# Interface mutations in a minibinder against an SRP54 helical bundle protein

Target sequence, from the signal recognition particle SRP54 helical bundle domain-containing protein of Sandaracinus sp.: MKGRLVKVFGAERGGKVFEEVLGKLGLAELADPDDEMRFADELIGGGGLMEAIGRSLRVRALLRGAKG

Starting minibinder, 77 residues: MSLKKLKKERLKRLKKLKKIAKNDRRESFKKVKKYFKSSSKDSDPDEEILKNLKPDLKSDFRDFEKALLEEMKKAKQ

Predicted starting complex, target first:
């Protein structure tokens, strides 16, 4: 998850987005598919390229057992 | 709940997930196309973004569809 944000937005911006969303959700990490789903939903809400990334991550979370 | 009912609900959920994924794939690539259309062509960051993001998106959706079809096959057994 973090790696994709870093790859797309660079280490500084990608890392900041990752930590900011984790902090907003009150999470230390993304181990649970439902938490991954919440993370992906936050990215979707950001629009633009964040939405594009978030929609692919939402699909991954759903496959791993997250509720829709 | 019986085993037959559980299989039926799993297939229903898998079909729902397929529909969600189809929509997400369409919207995801729509956003990438929109971003590229609105940005300056003289920007190296835009080319790097497309180079890295587009294959990752394709892989995620392809992996999902492949795994989903396999799970649907299992659920029908």

The site was mostly helical, with a nonpolar surface (target V8, L49, A52, I53, V59, L62 and L63) accompanied by charged side chains (target R4, K7, E51, R55 and R58). The binder engaged it with two helices. All structures and binding effects described here were predicted computationally, and none is an experimental finding.

Each round mutated the parent, the best design up to that point. Residues belong to the binder unless identified as the target's.

## The two helical faces

Round 1 combined D24Y+S28I+F61I+F64D. In helix 1, D24 had formed salt bridges with target R55 and R58, and S28 had hydrogen-bonded to the backbone of target A52. Both phenylalanines, in helix 2, had touched target V59. The predicted loss was large. No reliable complex emerged, plausibly because polar pairings were removed while a charge entered a nonpolar patch.

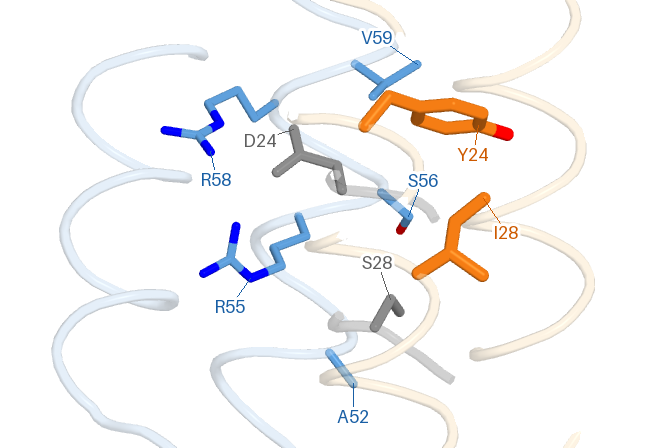
D24Y and S28I overlaid on the parent's pose near target A52, R55 and R58, with old side chains gray, new ones orange and target residues blue. The close-ups each come from a single predicted structure, whose polar contacts are dashed; only those that persist from model to model count as bonds in the text.

Round 2 made E27L, replacing a helix 1 glutamate that rested against target R55, close to the like charge of target E51. The variant was predicted to bind far more weakly and could not be placed with confidence. Attraction to the arginine may have outweighed repulsion between the acids.

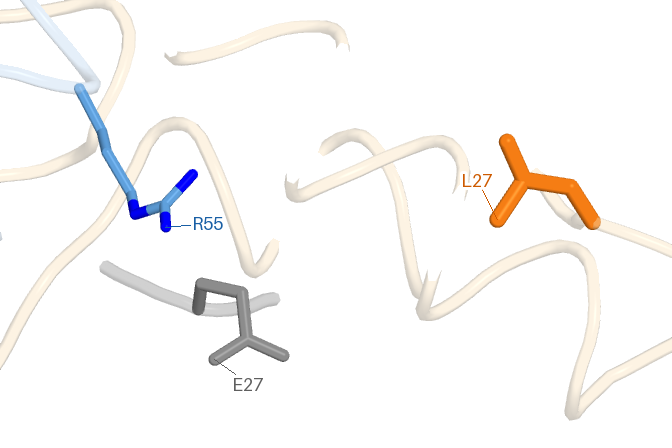
E27L overlaid on the parent's pose beside target R55.

Round 3 introduced E27A+D56H+L57M+F61V. Besides E27, this changed three helix 2 residues: D56 had paired with target R4 and K7, L57 had touched target A52, and F61 had covered target S56 and V59. The set was computed to be strongly unfavorable. Its binding geometry was uncertain, though lost acidic groups and reduced aromatic packing could both have contributed.

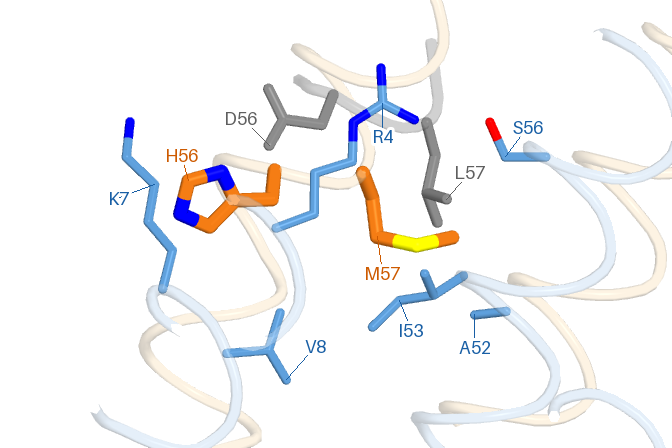
D56H and L57M near target R4, K7 and A52.

In round 4, E27L+K31R+Y35A+F64Q altered residues that had contacted target R55, E51, L49 and the V59/L63 pair, respectively. A large predicted loss followed, with no dependable placement. E27L alone had done similar damage, so little could be inferred about the other mutations.

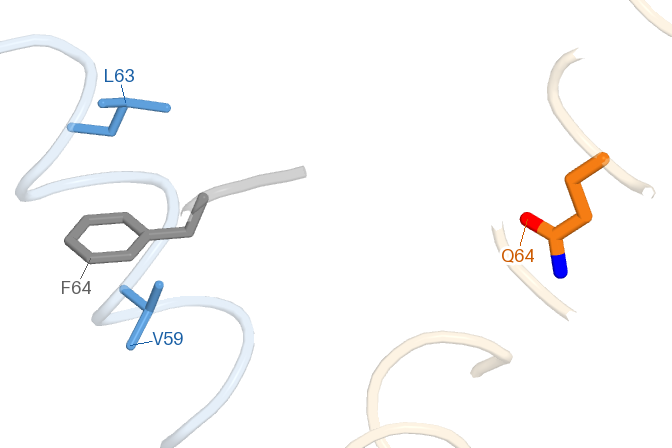
F64Q overlaid on the parent's pose near target V59 and L63.

## Around target A52

Round 5 tested S28H, at the serine that lay against target A52 and bonded to its backbone. Much weaker binding was predicted, and the complex was poorly defined. A ring probably could not fit where a small hydroxyl had approached the target's main chain.

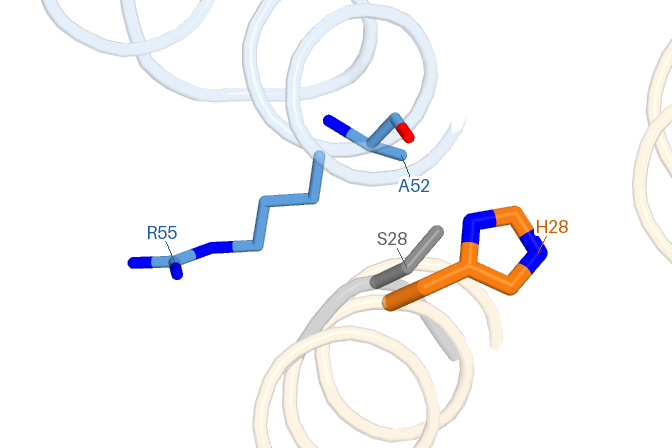
S28H beside target A52 and R55.

Round 6 applied D24E+S28A+V32P+A67G. D24 and S28 had supplied polar links to target R55, R58 and A52, while V32 had grazed target L49 and A52, and A67 had met target L63. The combination was computed to be unfavorable. E24 kept both salt bridges and A28 packed without the hydrogen bond, but P32 and G67 made no lasting contact, and Y35 left target L49. Proline and glycine may also have destabilized the helices.

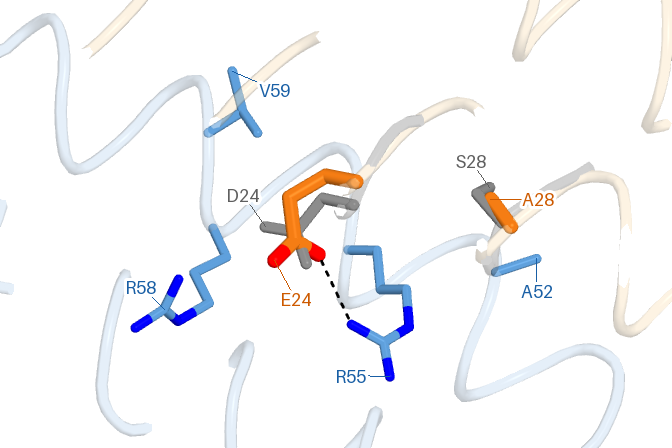
D24E and S28A with target A52, R55, R58 and V59.

Round 7 brought together S28Y+L53F+D60R+F64L. S28 had faced target A52, L53 target V8 and I53, and F64 target V59 and L63. D60 had formed a salt bridge with target R4. The result was a large predicted loss, without a credible bound arrangement. Crowding at position 28 and repulsion from target R4 were possible causes.

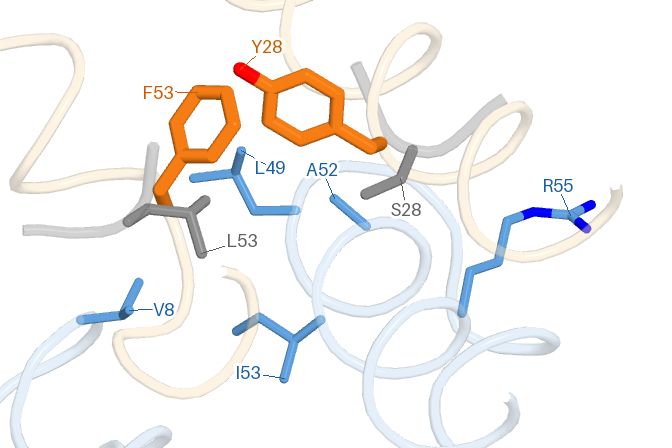
S28Y and L53F overlaid on the parent's pose near target V8, A52 and I53.

Round 8 made V32E in helix 1, where valine had only brushed target L49 and A52. This variant was predicted to bind more weakly. E32 retained a glancing contact with target A52, and L53 gained one with target L49. An unpaired charge beside nonpolar groups probably carried a desolvation cost.

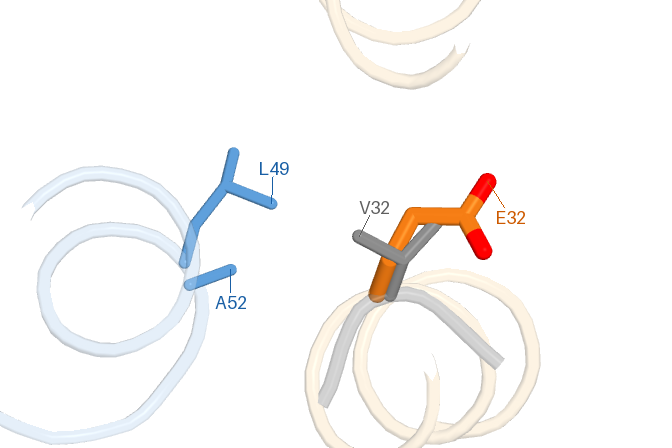
V32E near target L49 and A52.

## Target V59 and its surroundings

Round 9 introduced L17G+S28M+F61V+F64W. L17 had leaned on target L62, S28 on target A52, and the phenylalanines together on target S56, V59 and L63. The mutations were computed to be highly unfavorable. No trustworthy contacts were available, although enlarging position 28 again offered one explanation.

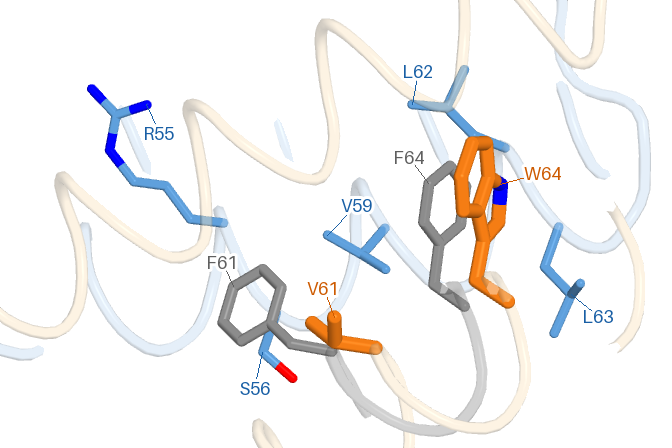
F64W and F61V near target S56, V59 and L63.

In round 10, D24F+Y35K+D56F+A67F replaced two aspartates paired with target R55, R58, R4 and K7, plus residues touching target L49 and L63. Binding was predicted to be far weaker, and the binder's position was unresolved. Added aromatic surface apparently could not make up for the missing salt bridges.

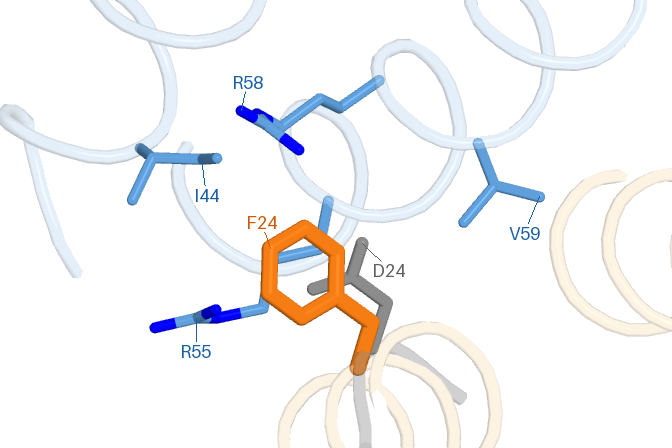
D24F among target R55, R58 and V59.

## The contact with target E51

Round 11 tested K31T, at a helix 1 lysine that had packed against target E51 and formed a salt bridge with it. The outcome was a predicted loss. T31 touched target G48 instead, as did Y35, and I20 reached target L62. Threonine was probably too short to maintain the original contact.

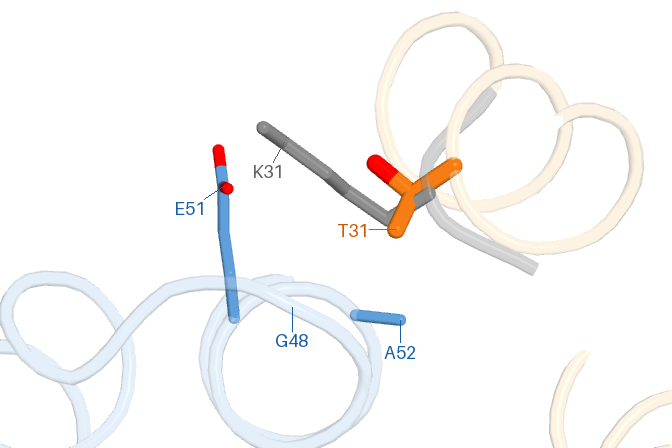
K31T with target G48, E51 and A52.

Round 12 reversed the charge of the same partner of target E51 through K31E. Predicted binding was essentially unchanged, and the parent was retained. E31 lay against target G48 and E51 despite the like charge. Taken with the threonine result, this suggested that reach mattered more here than charge.

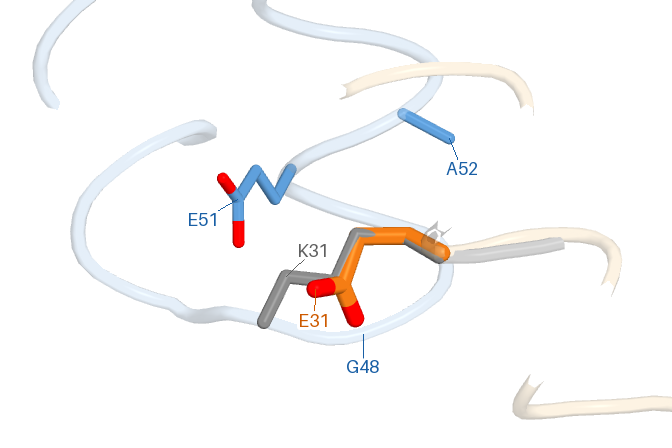
K31E with target G48, E51 and A52.

## Charged borders and the nonpolar patch

Round 13 made D60E in helix 2, where aspartate had paired with target R4 and hydrogen-bonded to target S56. The variant was predicted to bind more tightly and became the parent. E60 gave up target S56 but kept the salt bridge and now packed against target R4. Elsewhere, L17, I49 and L53 gained contacts with target L63, F9 and L49, respectively, while N52 and D56 lost packing against target K7 and R4. The extra methylene may have let the helices settle better on the nonpolar surface.

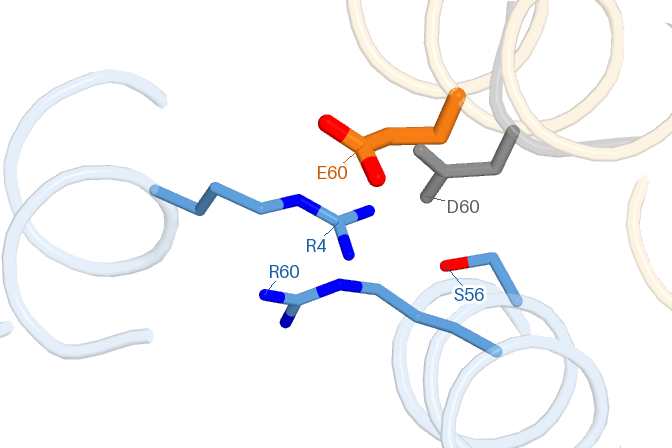
D60E near target R4, S56 and R60.

Round 14 added E27I+F61M+F64L+E71D to that parent. E27 had touched target R55, both phenylalanines target V59, and E71 target L63. The predicted loss was large, with no well-defined complex. Another nonpolar residue at position 27 may have been responsible, as may the removal of both rings.

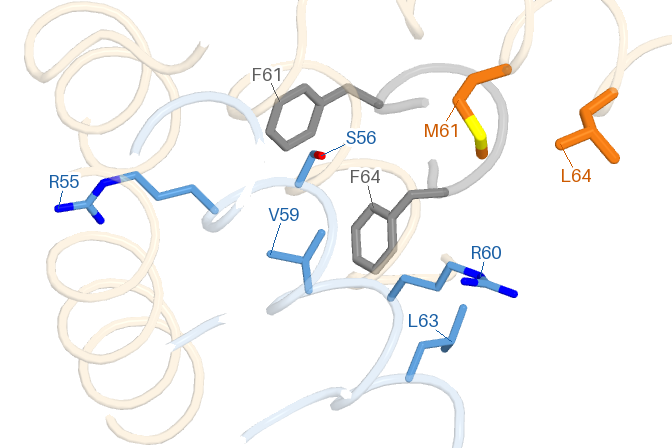
F64L and F61M overlaid on the parent's pose near target S56, V59 and L63.

Round 15 tested A21E, at a helix 1 alanine resting on target V59. It was computed to be strongly unfavorable. E21 still touched that valine, but F61 no longer did, while I20 gained target L62. The larger, charged side chain probably disturbed a snug hydrophobic junction.

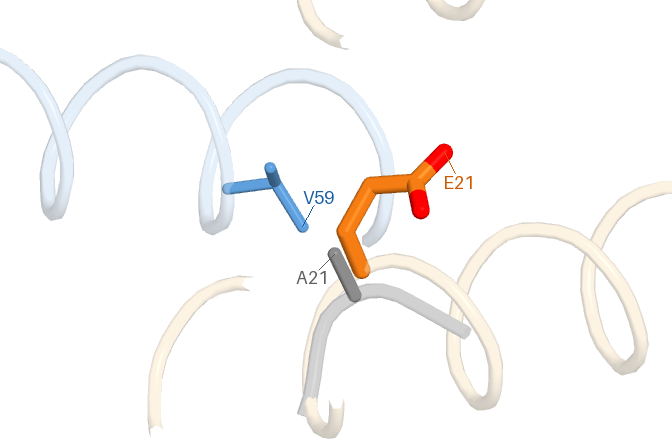
A21E beside target V59.

Round 16 combined S2T+K16R+K31R+E70R. K31 had paired with target E51, whereas S2 in a loop, K16 in helix 1 and E70 in helix 2 had lacked persistent target contacts. A predicted gain made this the new parent, with all four mutations carried forward. R31 preserved the packing and salt bridge despite nearby target R55, and the other three stayed off the interface. Arginine fitted the apparent preference for length at position 31, but the contacts did not establish which mutation helped.

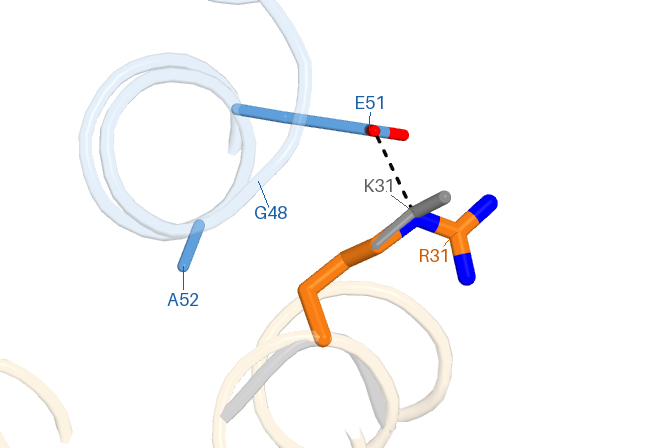
K31R with target G48, E51 and A52.

Round 17 introduced R13W+A21M+E27Q+L68V. In helix 1, R13 had lacked a lasting target contact, while A21 and E27 had rested on target V59 and R55, respectively. L68, in helix 2, had grazed target L63. A large predicted loss resulted, and the bound arrangement was uncertain. Crowding at position 21 or the missing charge at position 27 could have contributed.

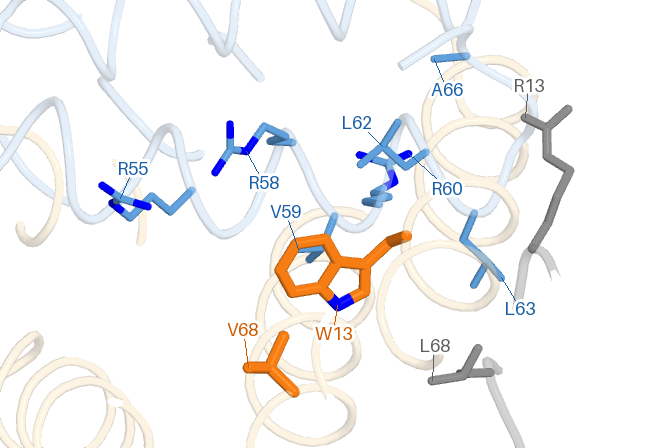
R13W and L68V overlaid on the parent's pose near target L62, L63 and A66.

Round 18 made the reversion E60D, shortening the glutamate that packed and paired with target R4. The variant was predicted to bind much more weakly and was discarded. D60 kept the salt bridge and recovered its hydrogen bond to target S56, but L17, I49 and D56 lost contact with target L63, F9 and V8, respectively. E27 also returned to the vicinity of target E51. This supported the inference that length at position 60 influenced the fit across the interface.

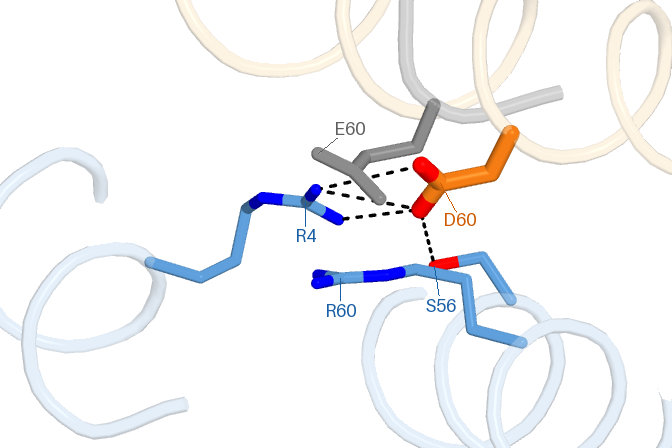
E60D near target R4, S56 and R60.

## The whole interface

The best design came from round 16 and carried S2T+K16R+K31R+D60E+E70R. It was predicted to bind far more tightly than the starting minibinder, through a confidently modelled interface.

Final sequence: MTLKKLKKERLKRLKRLKKIAKNDRRESFKRVKKYFKSSSKDSDPDEEILKNLKPDLKSEFRDFEKALLREMKKAKQ

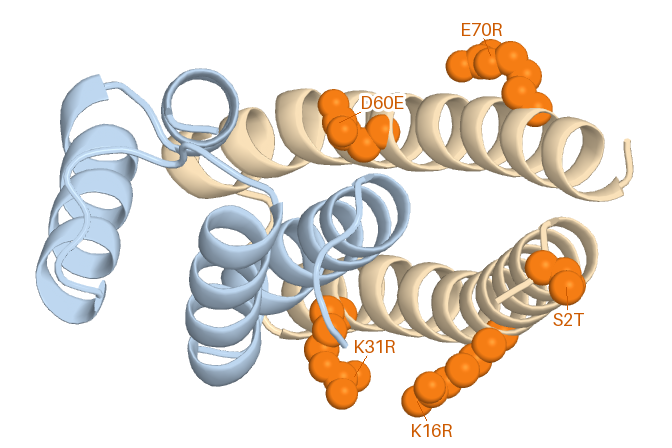
The whole final complex, with the target pale blue, the binder pale orange and side chains that differ from the start as orange spheres.

The predictions favored a nonpolar center, with L17, A21, F61 and F64 covering target V59, L62 and L63, and Y35, I49, L53 and L57 covering target V8, F9, L49, A52 and I53. Small side chains suited positions 21 and 28, where alanine met target V59 and serine bonded to the backbone of target A52. Acids at 24, 27, 56 and 60 faced the target's arginines, with glutamate preferred to aspartate at 60. Position 31 appeared to need a side chain long enough to reach target E51.

The predictions argued against bulk at 28, glutamate at 21 or 32, nonpolar residues at 27 and a short side chain at 31. Replacing F61 or F64, or removing the charge at 24 or 56, always accompanied large predicted losses, although those changes were tested only alongside others.